Mutations in a minibinder against a MarR-family regulator

The starting design was a 69-residue minibinder with four helices, modelled against a helical, largely hydrophobic surface of a MarR-family DNA-binding transcriptional regulator from Bacillales.

Target sequence (possibly a single domain): MSSDNSSNEPRKQEIIQEIQGLIERIAFKFKQRMNHPQSDYQLAGGQIFVIMMLNKMGSCNASDIANKLGVTSGAVTGLTDKLVNLGLMNRIRSEEDRRVVHFSLTEKGMELSKQIFQERMNKMMNVFSELKEEDLEKMMDVFTKLDAVLN

Starting binder sequence: MSEEEYRKVFQLYLDIVYGSDEEAREALERLKEEGDKLSPEQRAMFAFFRILAIRGGLPDLRRVFFEFL

This is the structural model for those sequences.
Amino acid sequence: MSSDNSSNEPRKQEIIQEIQGLIERIAFKFKQRMNHPQSDYQLAGGQIFVIMMLNKMGSCNASDIANKLGVTSGAVTGLTDKLVNLGLMNRIRSEEDRRVVHFSLTEKGMELSKQIFQERMNKMMNVFSELKEEDLEKMMDVFTKLDAVLN
Amino acid sequence: MSEEEYRKVFQLYLDIVYGSDEEAREALERLKEEGDKLSPEQRAMFAFFRILAIRGGLPDLRRVFFEFL
């Protein structure tokens, strides 16, 4: 007959299931906290995406934006109109082909992209800062062991 | 966080989420190399992101960074 080791496997499976459920609940709670509007401009997620994308890329045409978002070029017009009207984004027609429109951020748009990131990073950091240092250290120890196993 | 630290982390975030696959992989490697310069809260956050990216690989890590930052 198997020894005490066989009695531990059902308990271990139960703990694993509870950890999975806990991770899912924690992820959902973070996502809800981060999705709350932070900007006075009341921008949609797609508009924030475009701002961040343009900060990274410098300049994009409408096809670049449409492809990245998985939307039509017509939908890009709707998303970008508010950003241009708010002074966050430039819309410039190509001199070589006036059917081609290029987008870039204004200085106001660059500053907004940085502020959005800072606010979201701070919100995320505030959650972890509410934990005791010793609990953060325990979390790091356990996560490091898990990372090594998950290779 | 100092202004220089924000600029550095922001550039890594932009590379991870919005950059090419090559830029994202390089940024993730730099993030690992910067580990001893991170605050305990930052280290815990990034460790949590890696756990959330349980399916593995670049696309899943990229998704997690996008969803939470």

Binder helix 1 laid Y6, V9, F10, Y13, L14 and Y18 across two target stretches, F49 to K56 and S113 to N122. Helix 3 followed the target's methionines and phenylalanines from M121 toward L150, and the binder's last two residues, F68 and L69, lay by target F30 and M121, respectively. Salt bridges reached target K56, K114 and D147.

All structures and effects described here were computed, and none was measured in an experiment. Each variant was made from the parent sequence, meaning the best design up to that point.

1. L69→Y changed the binder's last residue, which had rested on target M121 and made a backbone hydrogen bond to R120. For this variant, predicted binding deteriorated sharply. The tyrosine only grazed target G45, G46 and V71, the binder shifted, and its F48 left target I26 and F30. The ring was probably too bulky for the leucine's site.

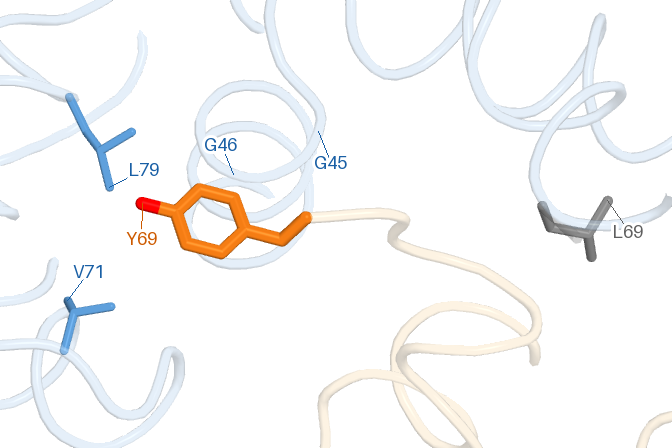
L69→Y near target G45, G46, V71 and L79, with the parent laid onto the new pose (old side chain gray, new one orange, target residues blue). In every panel, a dashed line is a polar contact in that particular model; the text follows the consensus of the predictions, so the two can differ.

2. A47→P/F49→A altered binder helix 3, where A47 had touched target M140 and F143 and binder F49 had met target M124. The variant's predicted affinity decreased greatly. Neither new residue kept a stable contact, and the binder moved. Proline may have distorted the helix while alanine removed hydrophobic bulk, but their effects were not separated.

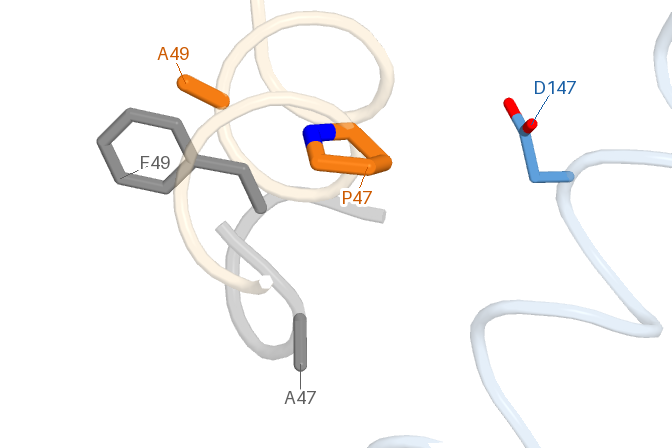
A47→P/F49→A near target D147, with the parent laid onto the new pose.

3. L52→N/F68→Y replaced a leucine that had brushed target I23 and A27 and a phenylalanine seated among target A27, F30, K31 and M124. With both introduced, binding was expected to weaken severely. The pose changed, with binder N52 making no lasting contact and Y68 only skimming target G45 and G46. Added polarity at either position may have suited this mostly nonpolar patch poorly.

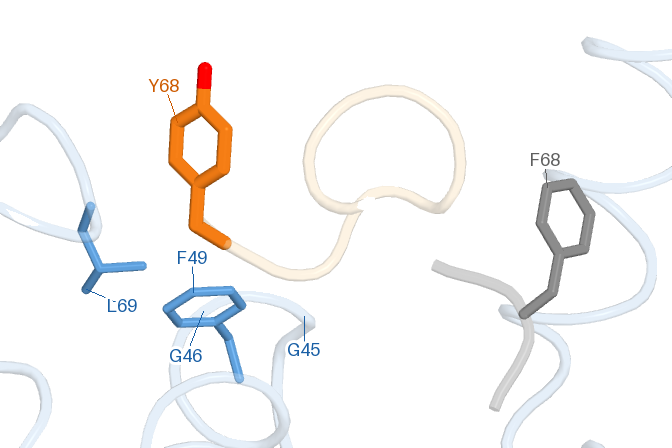
F68→Y near target G45, G46, F49 and L69, with the parent laid onto the new pose.

4. V9→F/L14→Y enlarged two residues of binder helix 1, where V9 had touched target F117 and L14 had touched target M52, N55 and K56. In our computational screen, the pair was predicted to weaken binding greatly. Both rings found much the same partners, but the pose shifted and binder Y6 lost target Q118, M121 and N122. One or both rings may have crowded the helix out of position.

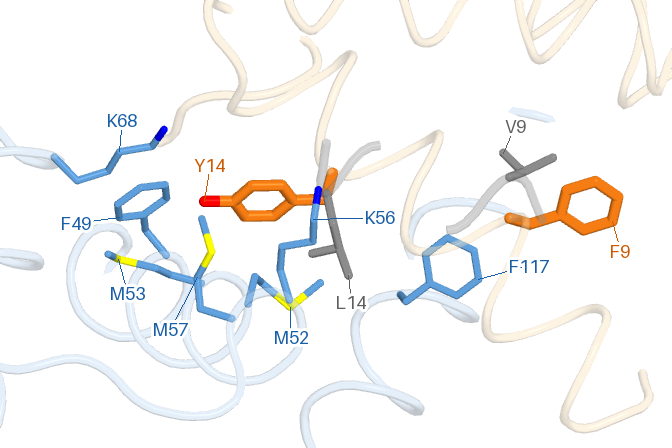
V9→F/L14→Y among target residues including M52, M53, K56 and F117.

5. L14→P again replaced the leucine lying against target M52, N55 and K56. Carrying it, the binder was predicted to attach far less firmly. Proline reached only target K56, and binder Y6 lost its hydrogen bond to target N122. Proline lacks the backbone hydrogen-bond donor that a helix uses, so strain probably compounded the lost contacts.

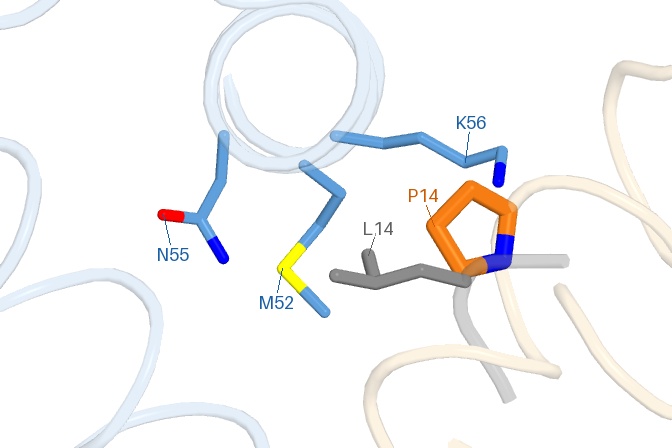
L14→P beside target M52, N55 and K56.

6. E23→M/L52→Y changed a glutamate salt-bridged to target K56 and the leucine at the edge of target I23 and A27. The computed binding call was much weaker than for the parent sequence. The variant could not be placed reliably on the target, so its contacts offered no explanation. Either the lost charge pair or the extra bulk could have contributed.

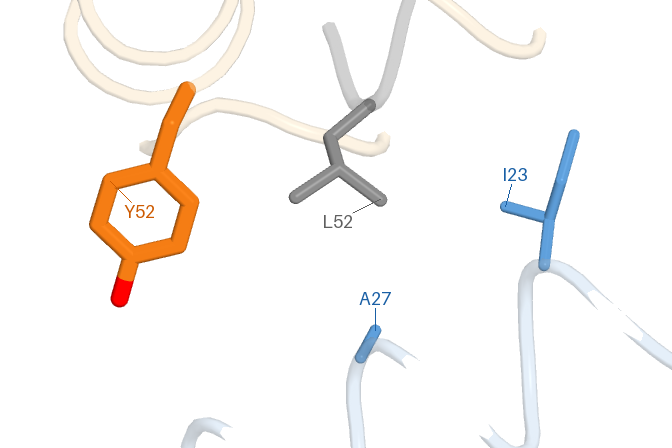
L52→Y near target I23 and A27, with the variant laid onto the parent's pose.

7. Y18→F/E41→P changed a tyrosine lying on target F49, M52, M53 and K56, and a glutamate lying on target F128 and S129. For this variant, predicted binding improved, and it became the parent sequence. Binder F18 kept the same partners, while P41 added target M125 and L136. Binder E67 also gained a backbone hydrogen bond to target R120, and binder L69 reached target F117. Both mutations reduced polarity against hydrophobic surfaces, and proline is generally comfortable in a helix's first turn, where this one sat. Either could have produced the gain.

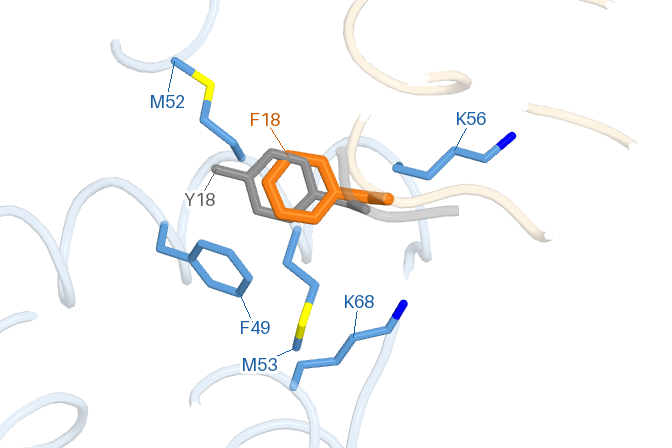
Y18→F against target F49, M52, M53, K56 and K68.

8. F18→L/A47→L replaced the ring on target F49, M52, M53 and K56 and the alanine on target M140 and F143. The variant's modelled affinity decreased. Both leucines retained those partners, and binder L18 added a backbone hydrogen bond to target K68, but binder F68 lost target A27. The contacts explained little, though leucine may have covered less surface than the ring or crowded the alanine's site.

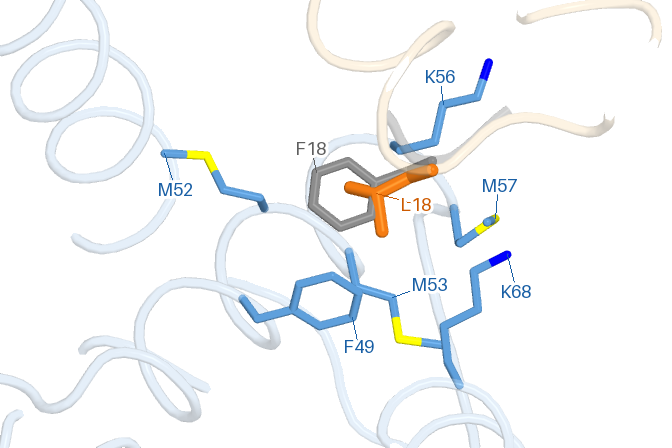
F18→L among target F49, M52, M53, K56, M57 and K68.

9. E3→Q/R50→Q neutralized the binder residues salt-bridged to target K114 and D147, respectively. With these mutations introduced, binding was expected to stay about the same, and the parent sequence was retained. Binder Q3 hydrogen-bonded to target Q118, while Q50 had no regular partner. Both bridges probably contributed little, as is common where water competes for charged groups.

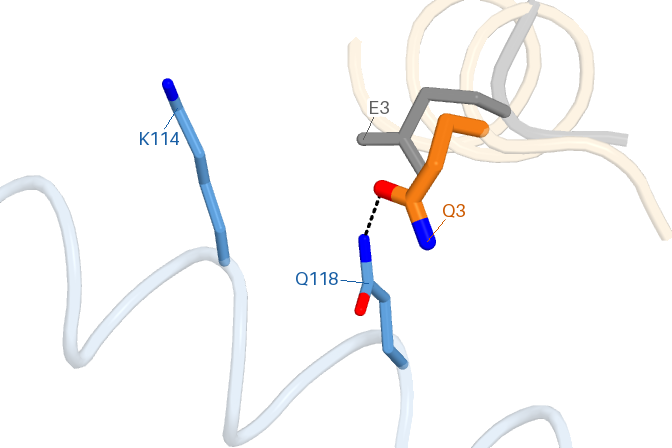
E3→Q beside target K114 and Q118.

10. F66→L/L69→E changed a ring that had touched target I48 and F49 and the terminal leucine, which now lay on target F117, M121 and M124. Our screen predicted a large loss of binding. Binder L66 kept only target F49, and E69 turned to that same residue and formed a salt bridge with target R120. The new charge pair apparently could not make up for the hydrophobic contact lost across the two sites.

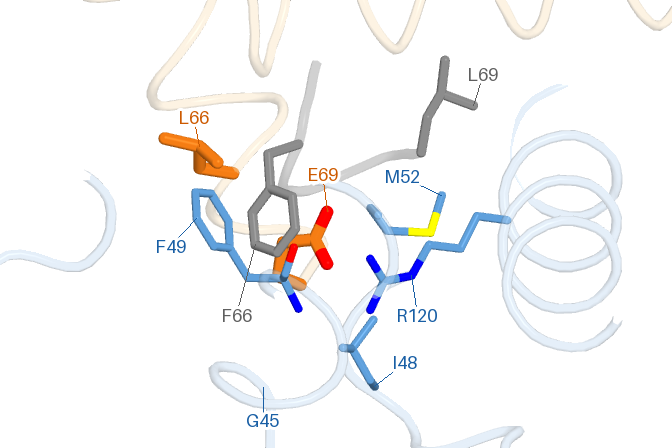
F66→L/L69→E near target G45, I48, F49, M52 and R120, with the parent laid onto the new pose.

11. P41→Y/F66→Y replaced the proline on target M125, F128, S129 and L136 and the phenylalanine on target I48 and F49. Carrying both tyrosines, the binder was expected to attach less firmly. Binder Y41 kept the proline's partners, while Y66 lost target I48. The cost may have come from a less rigid start to helix 3 or from a hydroxyl beside a nonpolar patch.

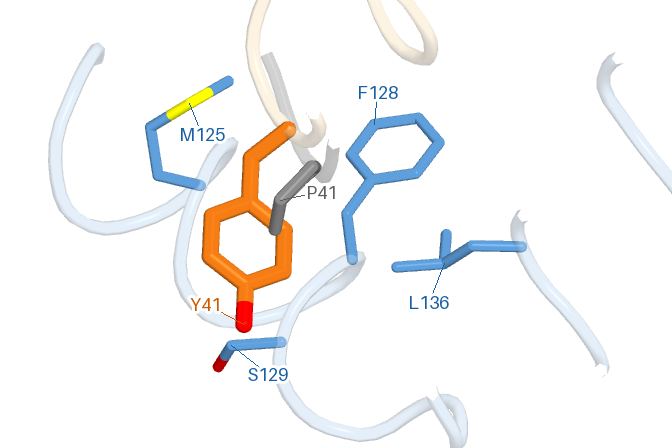
P41→Y against target M125, F128, S129 and L136.

12. L52→G/L69→F changed two leucines, the first touching target A27 and the second target F117, M121 and M124. The computed call was a steep weakening relative to the parent sequence. Binder G52 lost its contact, and F69 kept target M121 and the backbone bond to R120 but gave up F117 and M124. Glycine may have loosened helix 3, and the ring may have fitted the terminal site poorly, as tyrosine seemed to.

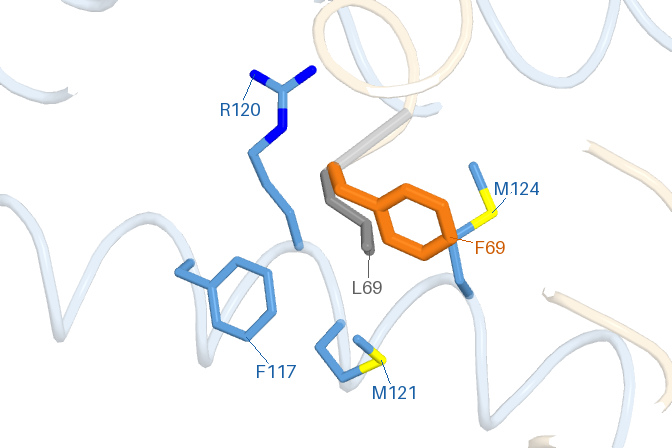
L69→F beside target F117, R120, M121 and M124.

13. F10→G/F49→R replaced two binder rings, the first spanning target M52, N55, S113, K114 and F117 and the second touching target M124. For this variant, predicted binding deteriorated greatly. No dependable pose emerged, so the new contacts were unknown. Emptying a broad contact site and putting a charge beside methionine were both plausible causes.

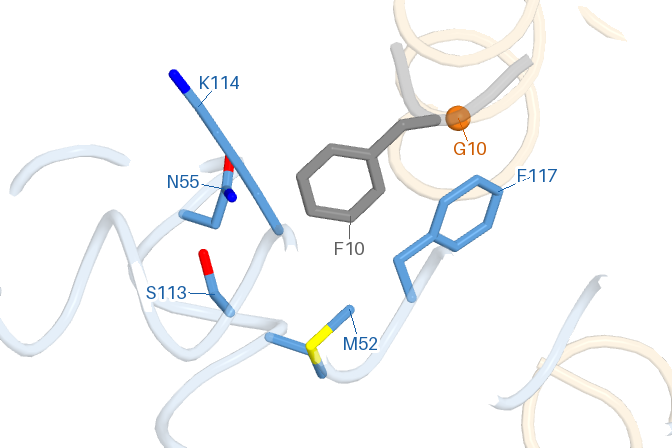
F10→G with target M52, N55, S113, K114 and F117.

14. V9→L changed the helix 1 valine that had touched target F117. The variant's predicted affinity increased, and it became the parent sequence. Leucine kept target F117 and also reached M121. Its longer nonpolar side chain probably filled space that valine had left open, and leucine also favors helices more than valine does.

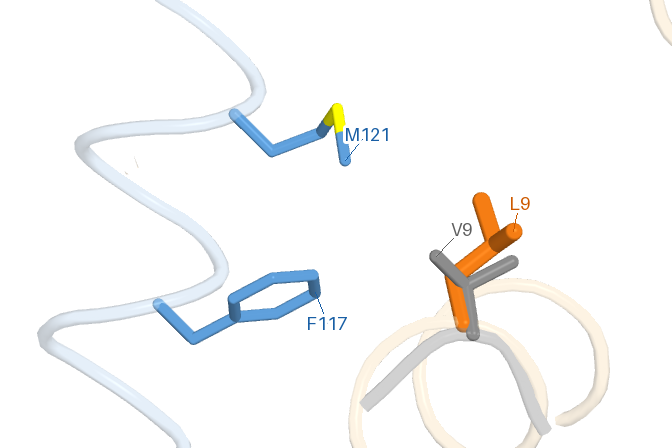
V9→L against target F117 and M121.

15. R50→Q, this time alone, replaced the helix 3 arginine paired with target D147. With it introduced, binding was expected to remain roughly level, and the mutation was not carried forward. Glutamine made no persistent contact, which again suggested that this salt bridge was dispensable.

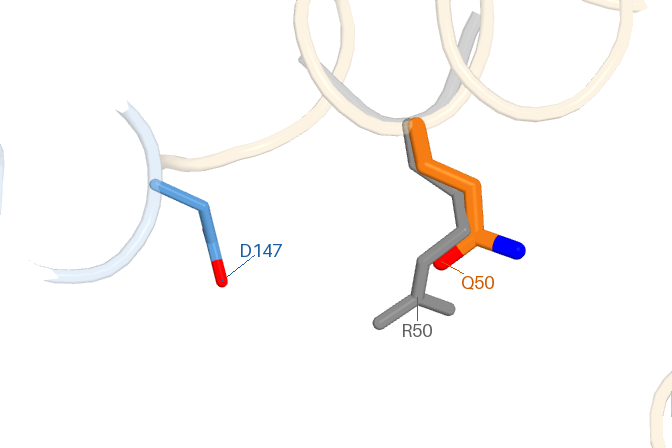
R50→Q beside target D147.

16. L9→T/F66→I replaced the leucine on target F117 and M121 and the ring on target F49. In our screen, the pair was predicted to weaken binding markedly. Binder T9 no longer reached target M121, while I66 still touched target F49. The short, polar threonine probably undid the leucine's gain, though the loss of the helix 4 ring may also have mattered.

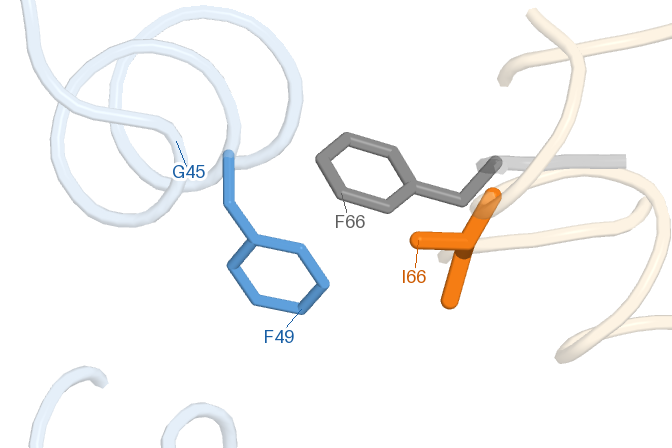
F66→I near target G45 and F49.

17. E3→N changed the glutamate that had a salt bridge to target K114 and a hydrogen bond to Q118. Carrying it, the binder was predicted to attach about as firmly, so the parent sequence stood. The shorter asparagine held neither partner, implying that these polar contacts near the binder's N-terminus added little.

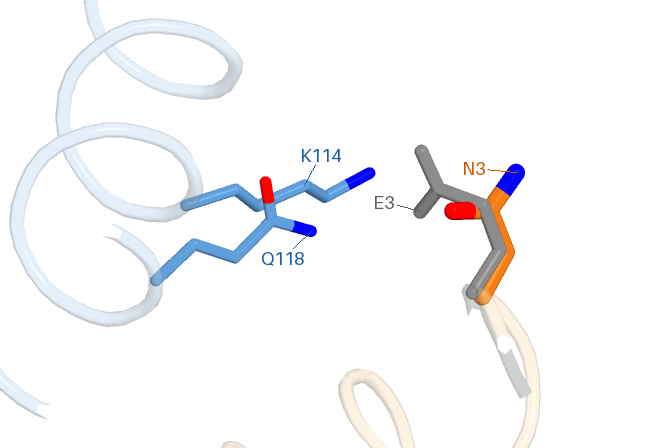
E3→N near target K114 and Q118.

18. D15→E/I54→V altered an aspartate salt-bridged to target K56 and an isoleucine resting on target L150. The computed binding call was essentially unchanged, and the parent sequence was kept. Binder E15 only brushed target K56, and V54 fell short of a stable contact. Both original interactions were probably peripheral.

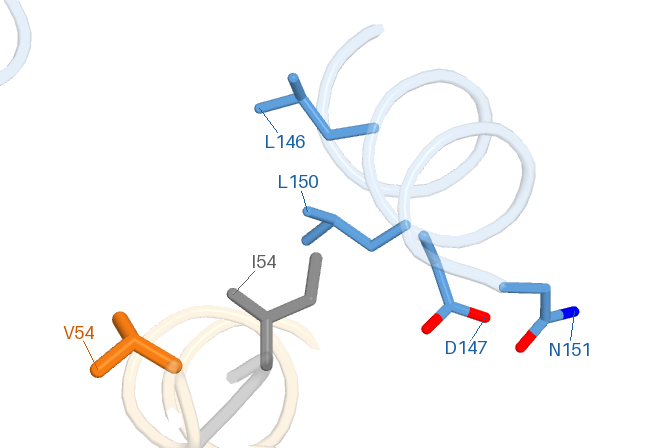
I54→V near target L146, D147, L150 and N151.

19. F10→W enlarged the ring set among target M52, N55, S113, K114 and F117. For this variant, predicted binding persisted almost unchanged, and the mutation was not adopted. Tryptophan met the same partners, while binder L14 lost target M52 and binder F66 gained target I48. The site seemed to accept a larger aromatic without rewarding it.

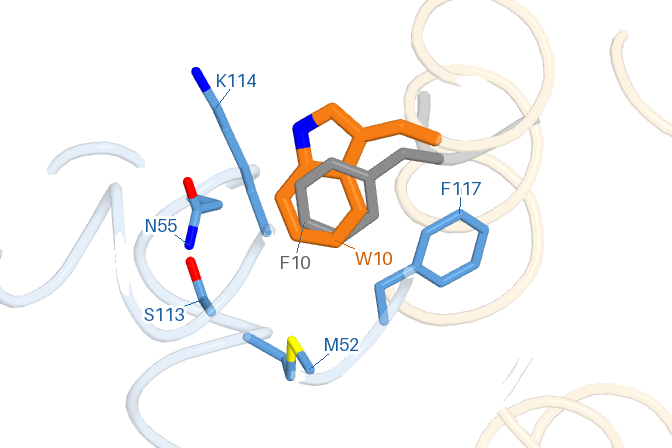
F10→W among target M52, N55, S113, K114 and F117.

The best design overall was variant 14, which carried V9→L/Y18→F/E41→P. It was predicted to bind far better than the starting design, and its interface was modelled with confidence.

Final binder sequence: MSEEEYRKLFQLYLDIVFGSDEEAREALERLKEEGDKLSPPQRAMFAFFRILAIRGGLPDLRRVFFEFL

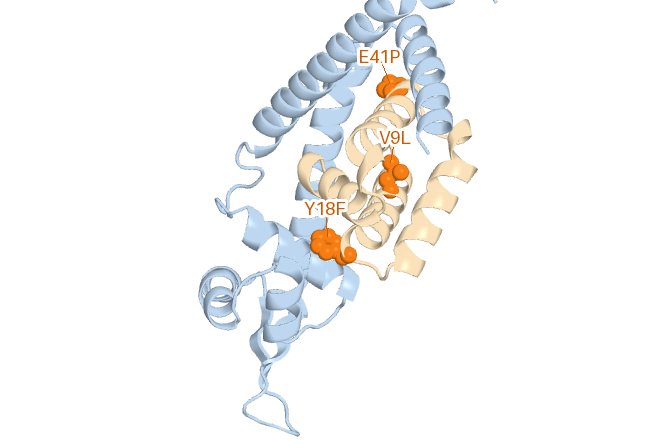
The final complex, with the target pale blue, the binder pale orange and the side chains of V9→L/Y18→F/E41→P as orange spheres.

Against this target, the predictions favored nonpolar side chains sized to fit its methionine- and phenylalanine-rich surface. On binder helix 1, that meant leucine at 9 to reach target F117 and M121, phenylalanine or tryptophan at 10, and leucine at 14 and phenylalanine at 18 beside target M52 and K56. On helix 3, the favored design had proline at 41 and a small A47, with M45, F48, F49, I51 and L52 completing the hydrophobic face. At the binder's C-terminus, it kept F66, F68 and an aliphatic L69. Of these positions, only 9, 10, 14 and 69 were changed singly, so the other preferences rested on paired mutations or on modelled contacts alone.

The predictions disfavored proline in the middle of a binder helix and tyrosine at 69. They also went against pairs that put a ring or a charge at 69, replaced binder F49, L52, F66 or F68, or placed aromatics at 9 and 14 together. The salt bridges from binder E3, D15 and R50 and the contact from I54 could be given up with little predicted effect.